Designing an antibody against a bacterial thymidine kinase

The starting design was an antibody Fv, made of heavy chain (HC) and light chain (LC) variable domains, seated against a helix and a neighbouring strand of thymidine kinase from Stutzerimonas stutzeri. All structures and binding outcomes described here came from computer prediction, not experiment. Residues are numbered sequentially along each chain, without an antibody numbering scheme.

Target: MKLEIIRGPAMSGKTTKLQEILRNAGDKGASIMAGVWSPGSLARSVERIASGSLVTTITIDDCSASQLKMLEKVCKASRWPGVTIYAVEAA

Starting design: VH: QVQLQQSGAELMKPGASVKISCKATGYTFTDYYTEWVKQRPGHGLEWIGEIKPDDGDIHYNEKFKGKATFTADKSSNTAYMQLSSLTSEDSAVYYCARLVLSGGRAHMYWGQGTSVTVSS VL: DIKMTQSPSSMYASLGERVTITCKASQDIFNIVNWFQQKPGKSPKTLIYRASYLADGVPSRFSGSGSGQDYSLTISSLEYEDMGIYYCLQFFQLPQTFGSGTKLEIK

Here is the predicted structure of the unmutated complex.
């Protein structure tokens, strides 16, 4: 899997960017609420979604630093090269 | 052929602990998550959690944290679930299952189930 | 947690009848839902994966459909061997959660 982290100043519309990405992906998109997930559980849910051949785009809003670090680890180890994860770092 | 063979039925007293085994054959045990599921009459199916033996990756349903503990023995291709501090609410059939997440498929191959009865 | 609201909880149907069972998720689950059949005294068996894909060895009279929050399992022409309890399962988000089940009986 490929991970694209959307970082930006507090002025940026990071969530709006994710919504646009999800809209453009159509039927091949999925979105996850990062909220209360442990880093390991979030990564596991991403793997479950990515195993599906129809999903090519996963959006994840408001990720913590520890969640992003775990996602980076899982994406480097993953075998689903056709799946891209777009993650927004929390302010 | 994929097979998951579970240990036999258990009759237990309140407050005790029980350990259910799930022996895997016909696949590379360490490469797949073993799922654990509870079924009570009239209550349907509940996901307890999962373990991947290769790296010891474990996920519990929050409802079962402190109740269930997963382990695995790679040398015998066996997954274990221990249930602690048993009460009558723990009386159920417990399934292990192999979850396959490859080729766009999410298949579960189920064990035969293990009945646990907790008598007061 | 994602709640799966399954209906009906039980139903009677005649041989050859078209049967539809539904599950509604409490949020969008992006088709990441399976359907299972459990016959009395047996473990569950996968019928449909990813909302609409027929599992190997499952008769073609079974089909799945839906998107977003709303999913259905259809039996085009009911047969005696189809009696049992049917469950949906979302595995989009941990904890994965089952519908409450639909008991299907032949009248």

On the target helix, Arg44 lay against HC Tyr33 and HC His59 and formed a salt bridge with HC Glu50. Target Arg48 paired with HC Glu35 and HC Glu50 and hydrogen bonded to LC Gln96, while HC Leu101 and LC Leu94 rested against it. The light chain also reached the strand, with LC Phe30 on target Ala30 and Ser31, and LC Phe92 on target Ile32 and the helix residue Ile49. Each new design was built on the best one so far, the baseline, and compared with it.

The first design carried LC Phe91Tyr, in CDR-L3, and was expected to help binding. The phenylalanine had only grazed target Arg48, whereas the tyrosine lay against target Gly52 and hydrogen bonded to its backbone. Glycine leaves the main chain exposed, so adding a hydroxyl to the ring probably let it use an accessible polar partner. This design became the baseline.

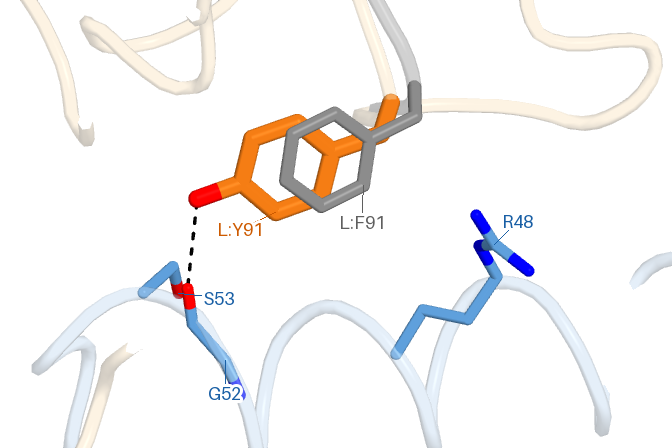
LC Phe91Tyr near target Arg48, Gly52 and Ser53, with the old side chain gray, the new one orange and the target's residues blue. Only one of the repeated predictions is pictured each time, with dashes for its possible hydrogen bonds; the text follows the consensus of the predictions, so the two can differ.

HC Glu35Asp together with LC Tyr91Asp was expected to hurt badly. No reliable pose emerged, so there were no new contacts to inspect. Aspartate keeps the charge of glutamate but is a carbon shorter, which may have strained the salt bridge to target Arg48. At LC 91 it also removed the ring and hydroxyl that had reached target Gly52.

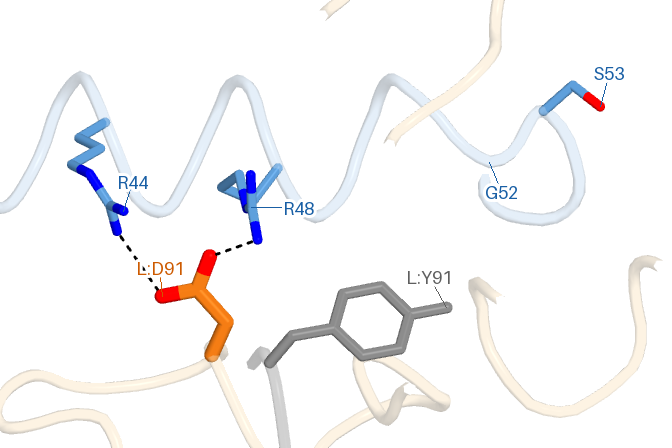
LC Tyr91Asp near target Arg44, Arg48, Gly52 and Ser53.

The next design combined HC Leu101Val with LC Phe30Tyr, and the pair was expected to hurt considerably. The leucine, in CDR-H3, had covered target Arg48 and Ser51, and the phenylalanine, in CDR-L1, had lain on target Ala30 and Ser31. Valine shortens the first side chain and tyrosine adds a hydroxyl to the second, but the placement was too uncertain to show what either did.

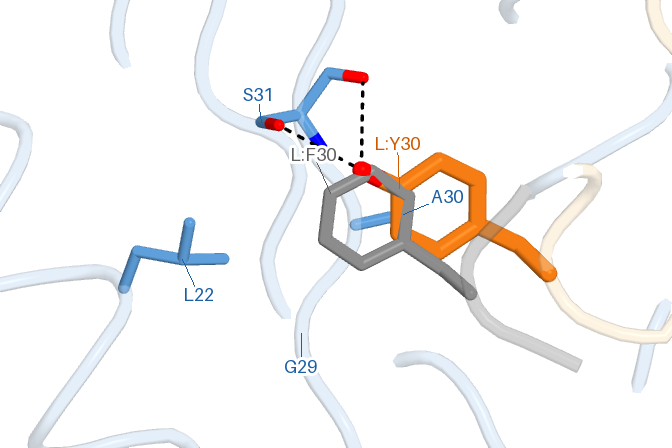
LC Phe30Tyr near target Leu22, Gly29, Ala30 and Ser31.

For LC Arg50His with LC Leu94Gly, the expectation was much weaker binding. The arginine, in CDR-L2, had hydrogen bonded to the backbone of target Asp27 and Ser53, a span that histidine would struggle to cover. Glycine stripped away the side chain that had leaned on target Arg44 and Arg48. Either loss could explain why the antibody found no dependable position.

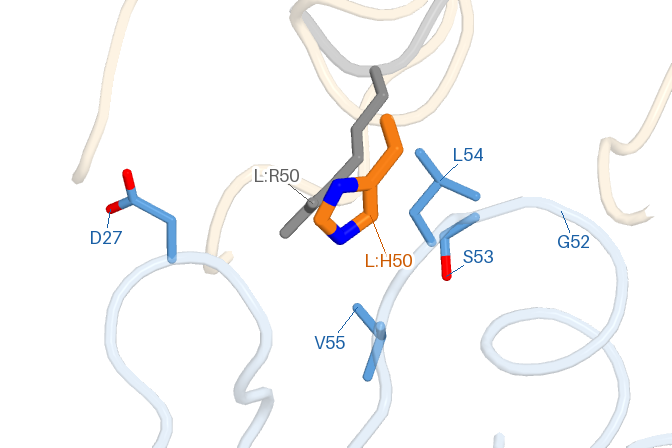
LC Arg50His near target Asp27, Ser53 and Leu54.

Pairing LC Phe30Tyr with LC Gln93Met was expected to help a great deal. The tyrosine kept the ring's packing on target Ala30 and Ser31 and added a hydrogen bond to the Ser31 backbone. The glutamine had rested on target Trp37 alone, but methionine also reached target Ile32, Leu42 and Ser45, as suits a flexible, nonpolar side chain in a largely hydrophobic patch. Nearby, LC Phe92 gained contact with target Ala30, while LC Pro95 lost its contact with target Trp37.

Neither mutation was tried alone, so the credit could not be divided. The result did show that LC Tyr30 could be accommodated, casting suspicion on HC Leu101Val in the earlier pair. Both new mutations joined LC Tyr91 in the baseline.

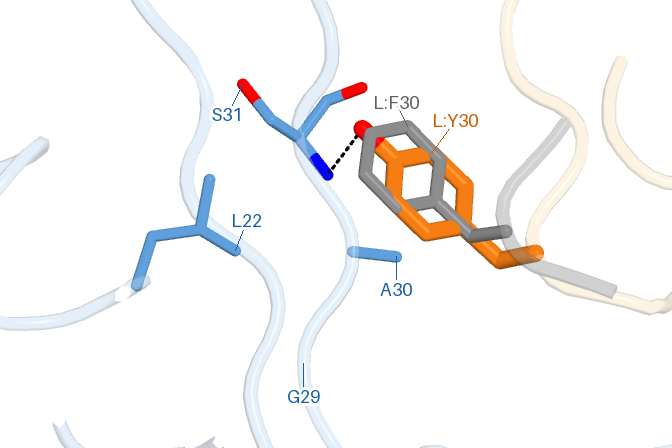
LC Phe30Tyr near target Gly29, Ala30 and Ser31.

On its own, HC Leu101Pro was expected to hurt severely. The leucine's packing on target Arg48 and Ser51 gave way to a complex with no settled arrangement. Proline reaches less far and restricts the backbone, so it may have both uncovered the helix and reshaped CDR-H3.

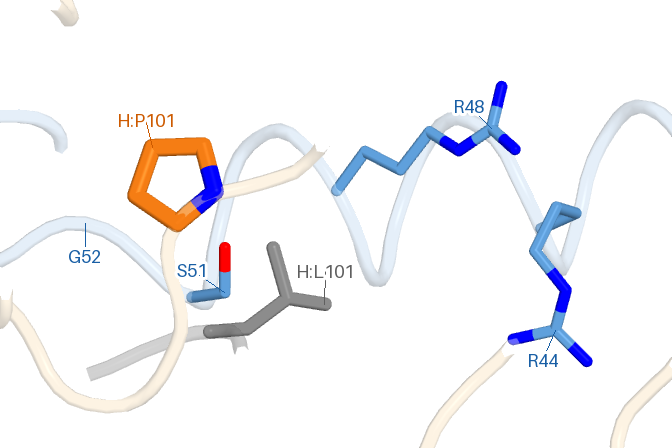
HC Leu101Pro near target Arg44, Arg48 and Ser51.

A design with HC Ala106Arg and LC Leu94Pro was expected to hurt by a wide margin, and its pose was unreliable. The alanine had just brushed target Gly52, and there may have been little room for arginine. The leucine had packed on target Arg44 and Arg48 while its backbone hydrogen bonded to target Ser45. Proline, rigid and lacking an amide hydrogen, could have disturbed that arrangement.

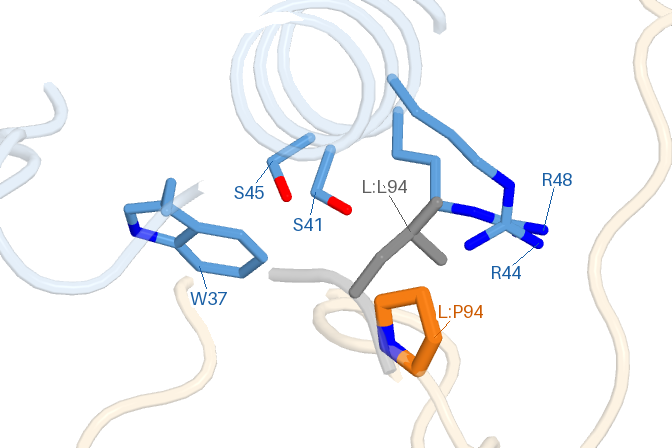
LC Leu94Pro near target Arg44, Ser45 and Arg48.

HC Leu101Tyr was also expected to hurt greatly. The antibody could not be placed with confidence once a large ring replaced the leucine against target Arg48 and Ser51. Taken with the proline result and, less directly, the valine result, this suggested that the site needed the particular size and shape of leucine.

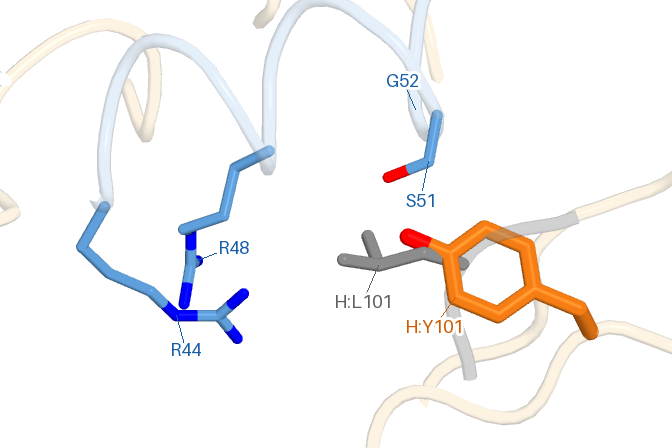
HC Leu101Tyr laid onto the earlier design's pose, near target Arg44, Arg48 and Ser51.

With HC Gly104Pro, predicted binding fell sharply and no clear pose remained. The glycine had merely skimmed target Ser51, Gly52 and Ser53, so lost contacts hardly explained the result. Glycine can adopt backbone angles that proline cannot, and CDR-H3 may have depended on them.

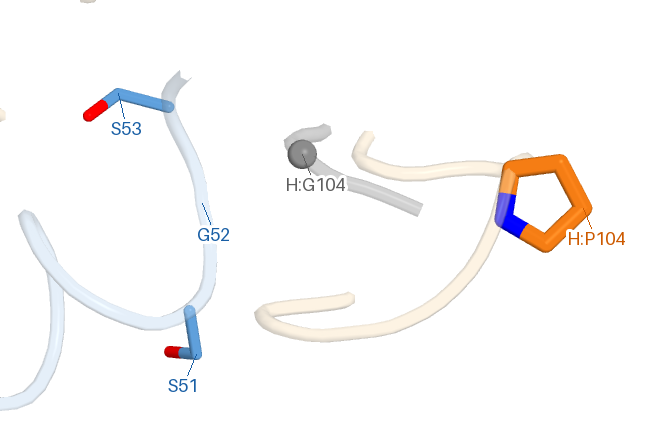
HC Gly104Pro laid onto the earlier design's pose, near target Ser51, Gly52 and Ser53.

Next came LC Ile32Thr with LC Leu94His, which were expected to hurt substantially. The isoleucine had packed on target Ile49 and Ser53, and the leucine on target Arg44 and Arg48. Both replacements made a nonpolar contact more polar, and histidine may be an awkward neighbour for arginines, although no trustworthy pose was available to check this.

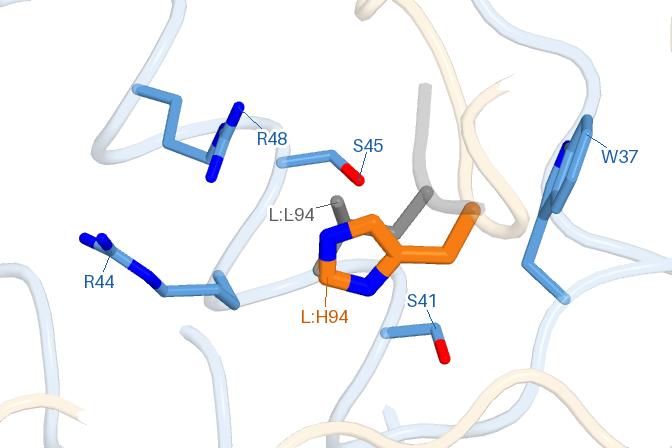
LC Leu94His laid onto the earlier design's pose, near target Arg44, Ser45 and Arg48.

LC Tyr30Arg and LC Tyr91Gln were together expected to do considerable harm, leaving the binding position unresolved. Each tyrosine had combined ring packing with a hydrogen bond to the target backbone, at Ser31 and Gly52 respectively. Arginine and glutamine can donate hydrogen bonds too, but they probably could not hold a donor in place as a rigid ring does.

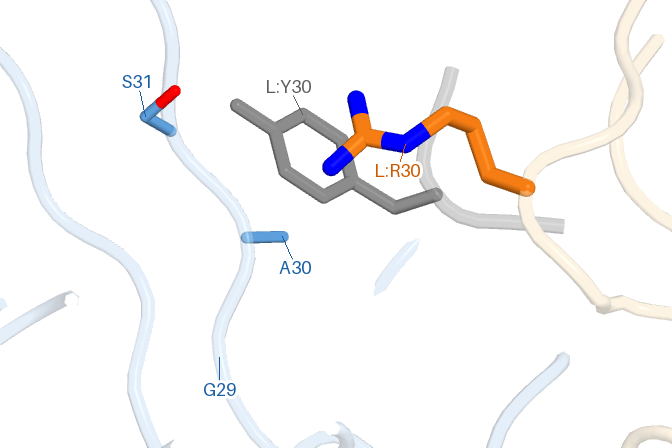
LC Tyr30Arg near target Gly29, Ala30 and Ser31.

The single mutation HC Arg105Ser was expected to hurt heavily. The arginine had been only in slight contact with target Ser51, Gly52 and Ser53, yet the serine design had no convincing pose. The contacts did not account for this, though a role in supporting CDR-H3 was possible.

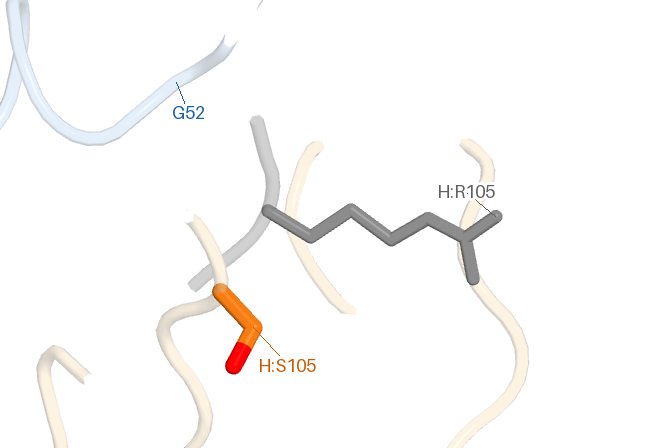
HC Arg105Ser near target Gly52.

Enlarging a ring through LC Phe92Trp was expected to hurt markedly. Tryptophan packed on the same target residues as phenylalanine had, Ala30, Ile32 and Ile49. Next door, however, LC Tyr91 lost both its packing and its hydrogen bond at target Gly52. The extra bulk apparently shifted the loop, showing how a mutation can keep its own contacts at a neighbour's expense.

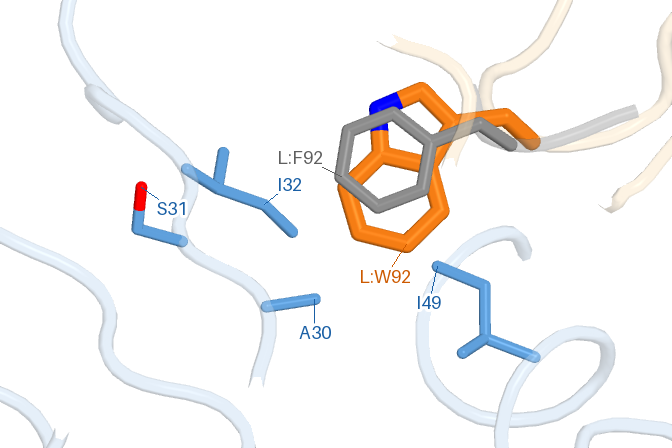
LC Phe92Trp near target Ala30, Ile32 and Ile49.

Much poorer binding was expected from HC Tyr33Ile with HC Lys52Ile. The lysine had sat close to target Arg79, so removing its positive charge might have eased a repulsion. However, the other mutation removed the ring that had supported target Arg44. The design had no secure pose, and the two effects could not be separated.

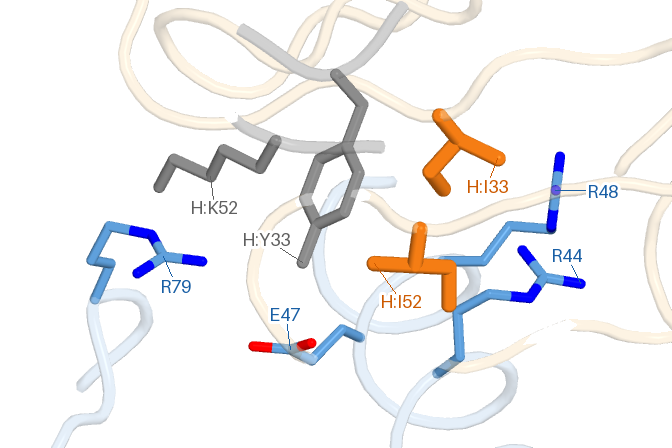
HC Tyr33Ile and HC Lys52Ile near target Arg44, Glu47, Arg48 and Arg79.

LC Ile32Val with LC Leu94Phe was expected to hurt a great deal. The shorter valine no longer reached target Ile49 and scarcely met target Ser53. Phenylalanine kept the packing on target Arg44 and the backbone hydrogen bond to Ser45, but lost Arg48, and LC Tyr91 again came away from target Gly52. Keeping both positions hydrophobic was evidently not enough to preserve the fit.

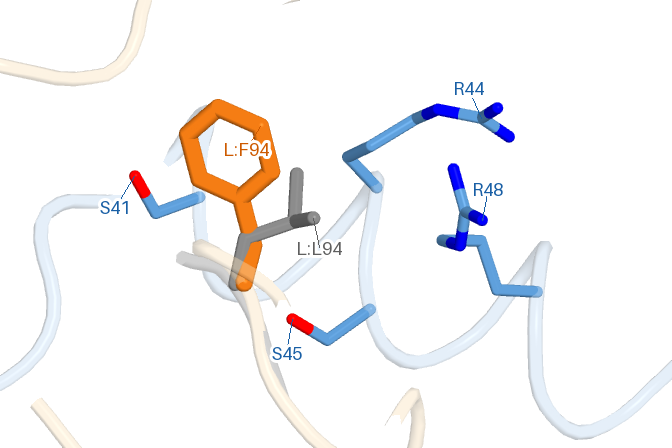
LC Leu94Phe near target Arg44, Ser45 and Arg48.

Combining HC Leu99Asn and LC Tyr30Val was expected to hurt strongly, with no credible pose resulting. The leucine had lain at the fringe of target Arg44 and Arg48, and a polar replacement may have unsettled the base of CDR-H3. Valine offered neither the tyrosine's broad face for target Ala30 and Ser31 nor its hydroxyl.

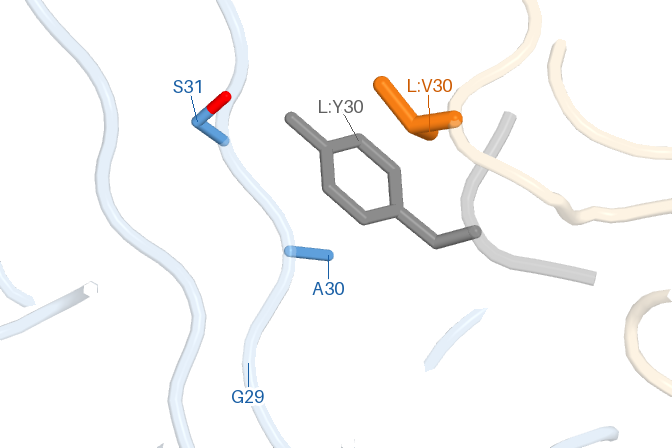
LC Tyr30Val near target Gly29, Ala30 and Ser31.

When HC Arg105Ser was joined by LC Tyr30Ile, the design was expected to hurt severely and could not be positioned reliably. Isoleucine cannot make the tyrosine's side-chain hydrogen bond to target Ser31. Because the serine mutation alone had already been very damaging, though, this result said little about LC 30.

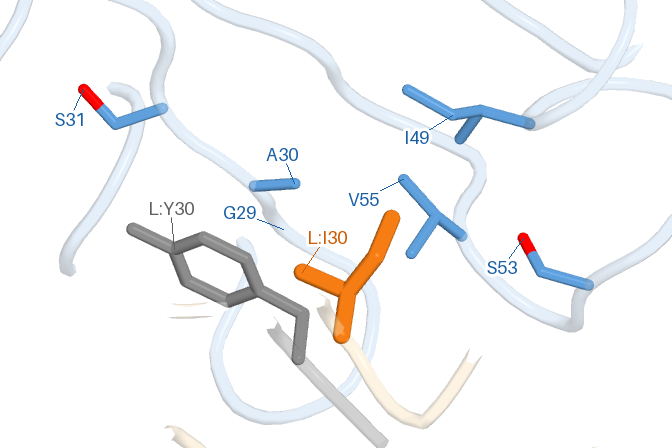
LC Tyr30Ile laid onto the earlier design's pose, near target Gly29, Ala30 and Ser31.

HC Glu50Tyr, in CDR-H2, was expected to hurt badly. The glutamate had formed salt bridges with both target Arg44 and Arg48, and with tyrosine no stable placement was found. A bulky neutral ring probably could not substitute for a carboxylate shared between positive charges.

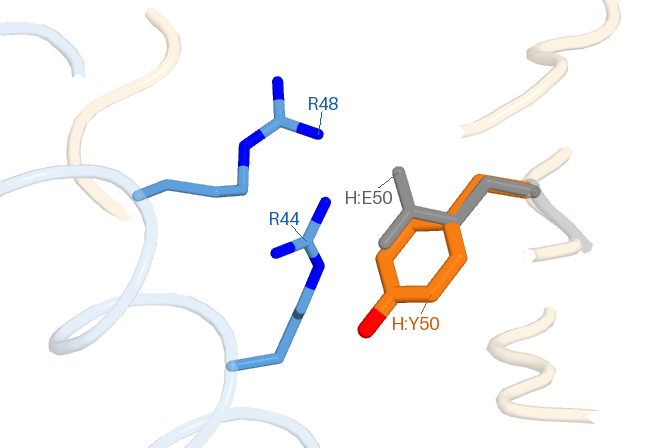
HC Glu50Tyr laid onto the earlier design's pose, near target Arg44 and Arg48.

The best design overall therefore carried LC Phe30Tyr, LC Phe91Tyr and LC Gln93Met, with the heavy chain unchanged. Its interface was predicted with confidence, and it was expected to bind far better than the starting design.

Final design: VH: QVQLQQSGAELMKPGASVKISCKATGYTFTDYYTEWVKQRPGHGLEWIGEIKPDDGDIHYNEKFKGKATFTADKSSNTAYMQLSSLTSEDSAVYYCARLVLSGGRAHMYWGQGTSVTVSS VL: DIKMTQSPSSMYASLGERVTITCKASQDIYNIVNWFQQKPGKSPKTLIYRASYLADGVPSRFSGSGSGQDYSLTISSLEYEDMGIYYCLQYFMLPQTFGSGTKLEIK

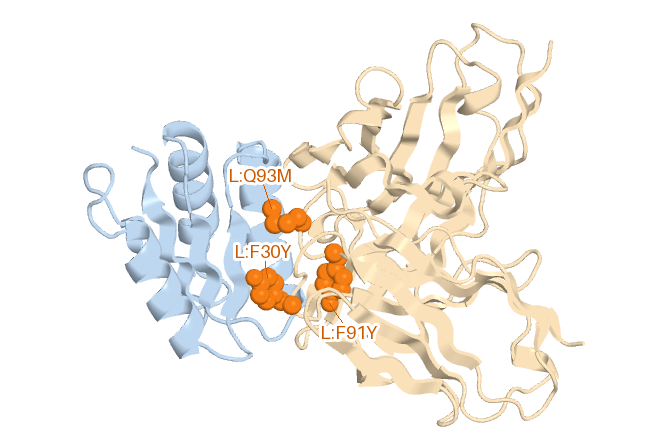
The whole final complex, with the target pale blue, the binder pale orange and the side chains that differ from the start as orange spheres.

Against this target, the predictions favored meeting the helix residues Arg44 and Arg48 with glutamates at HC 35 and HC 50, surrounded by HC Tyr33, LC Gln96 and leucines at HC 101 and LC 94. They favored tyrosines at LC 91 and LC 30, where a ring could pack while its hydroxyl reached the target backbone at Gly52 or Ser31. For the hydrophobic surface formed by target Ile32, Trp37, Leu42 and Ile49, they favored LC Met93, LC Phe92 and LC Ile32. Preferences drawn from paired mutations remained less certain than those from single ones.

The predictions argued against removing the HC Glu50 charge, enlarging LC Phe92, or trading the interface leucines for shorter, aromatic or proline residues. They also favored leaving HC Gly104 and HC Arg105 in place, although these made little contact. The preferred binder kept its loops and charge pairs intact, and added backbone hydrogen bonds and nonpolar packing around them.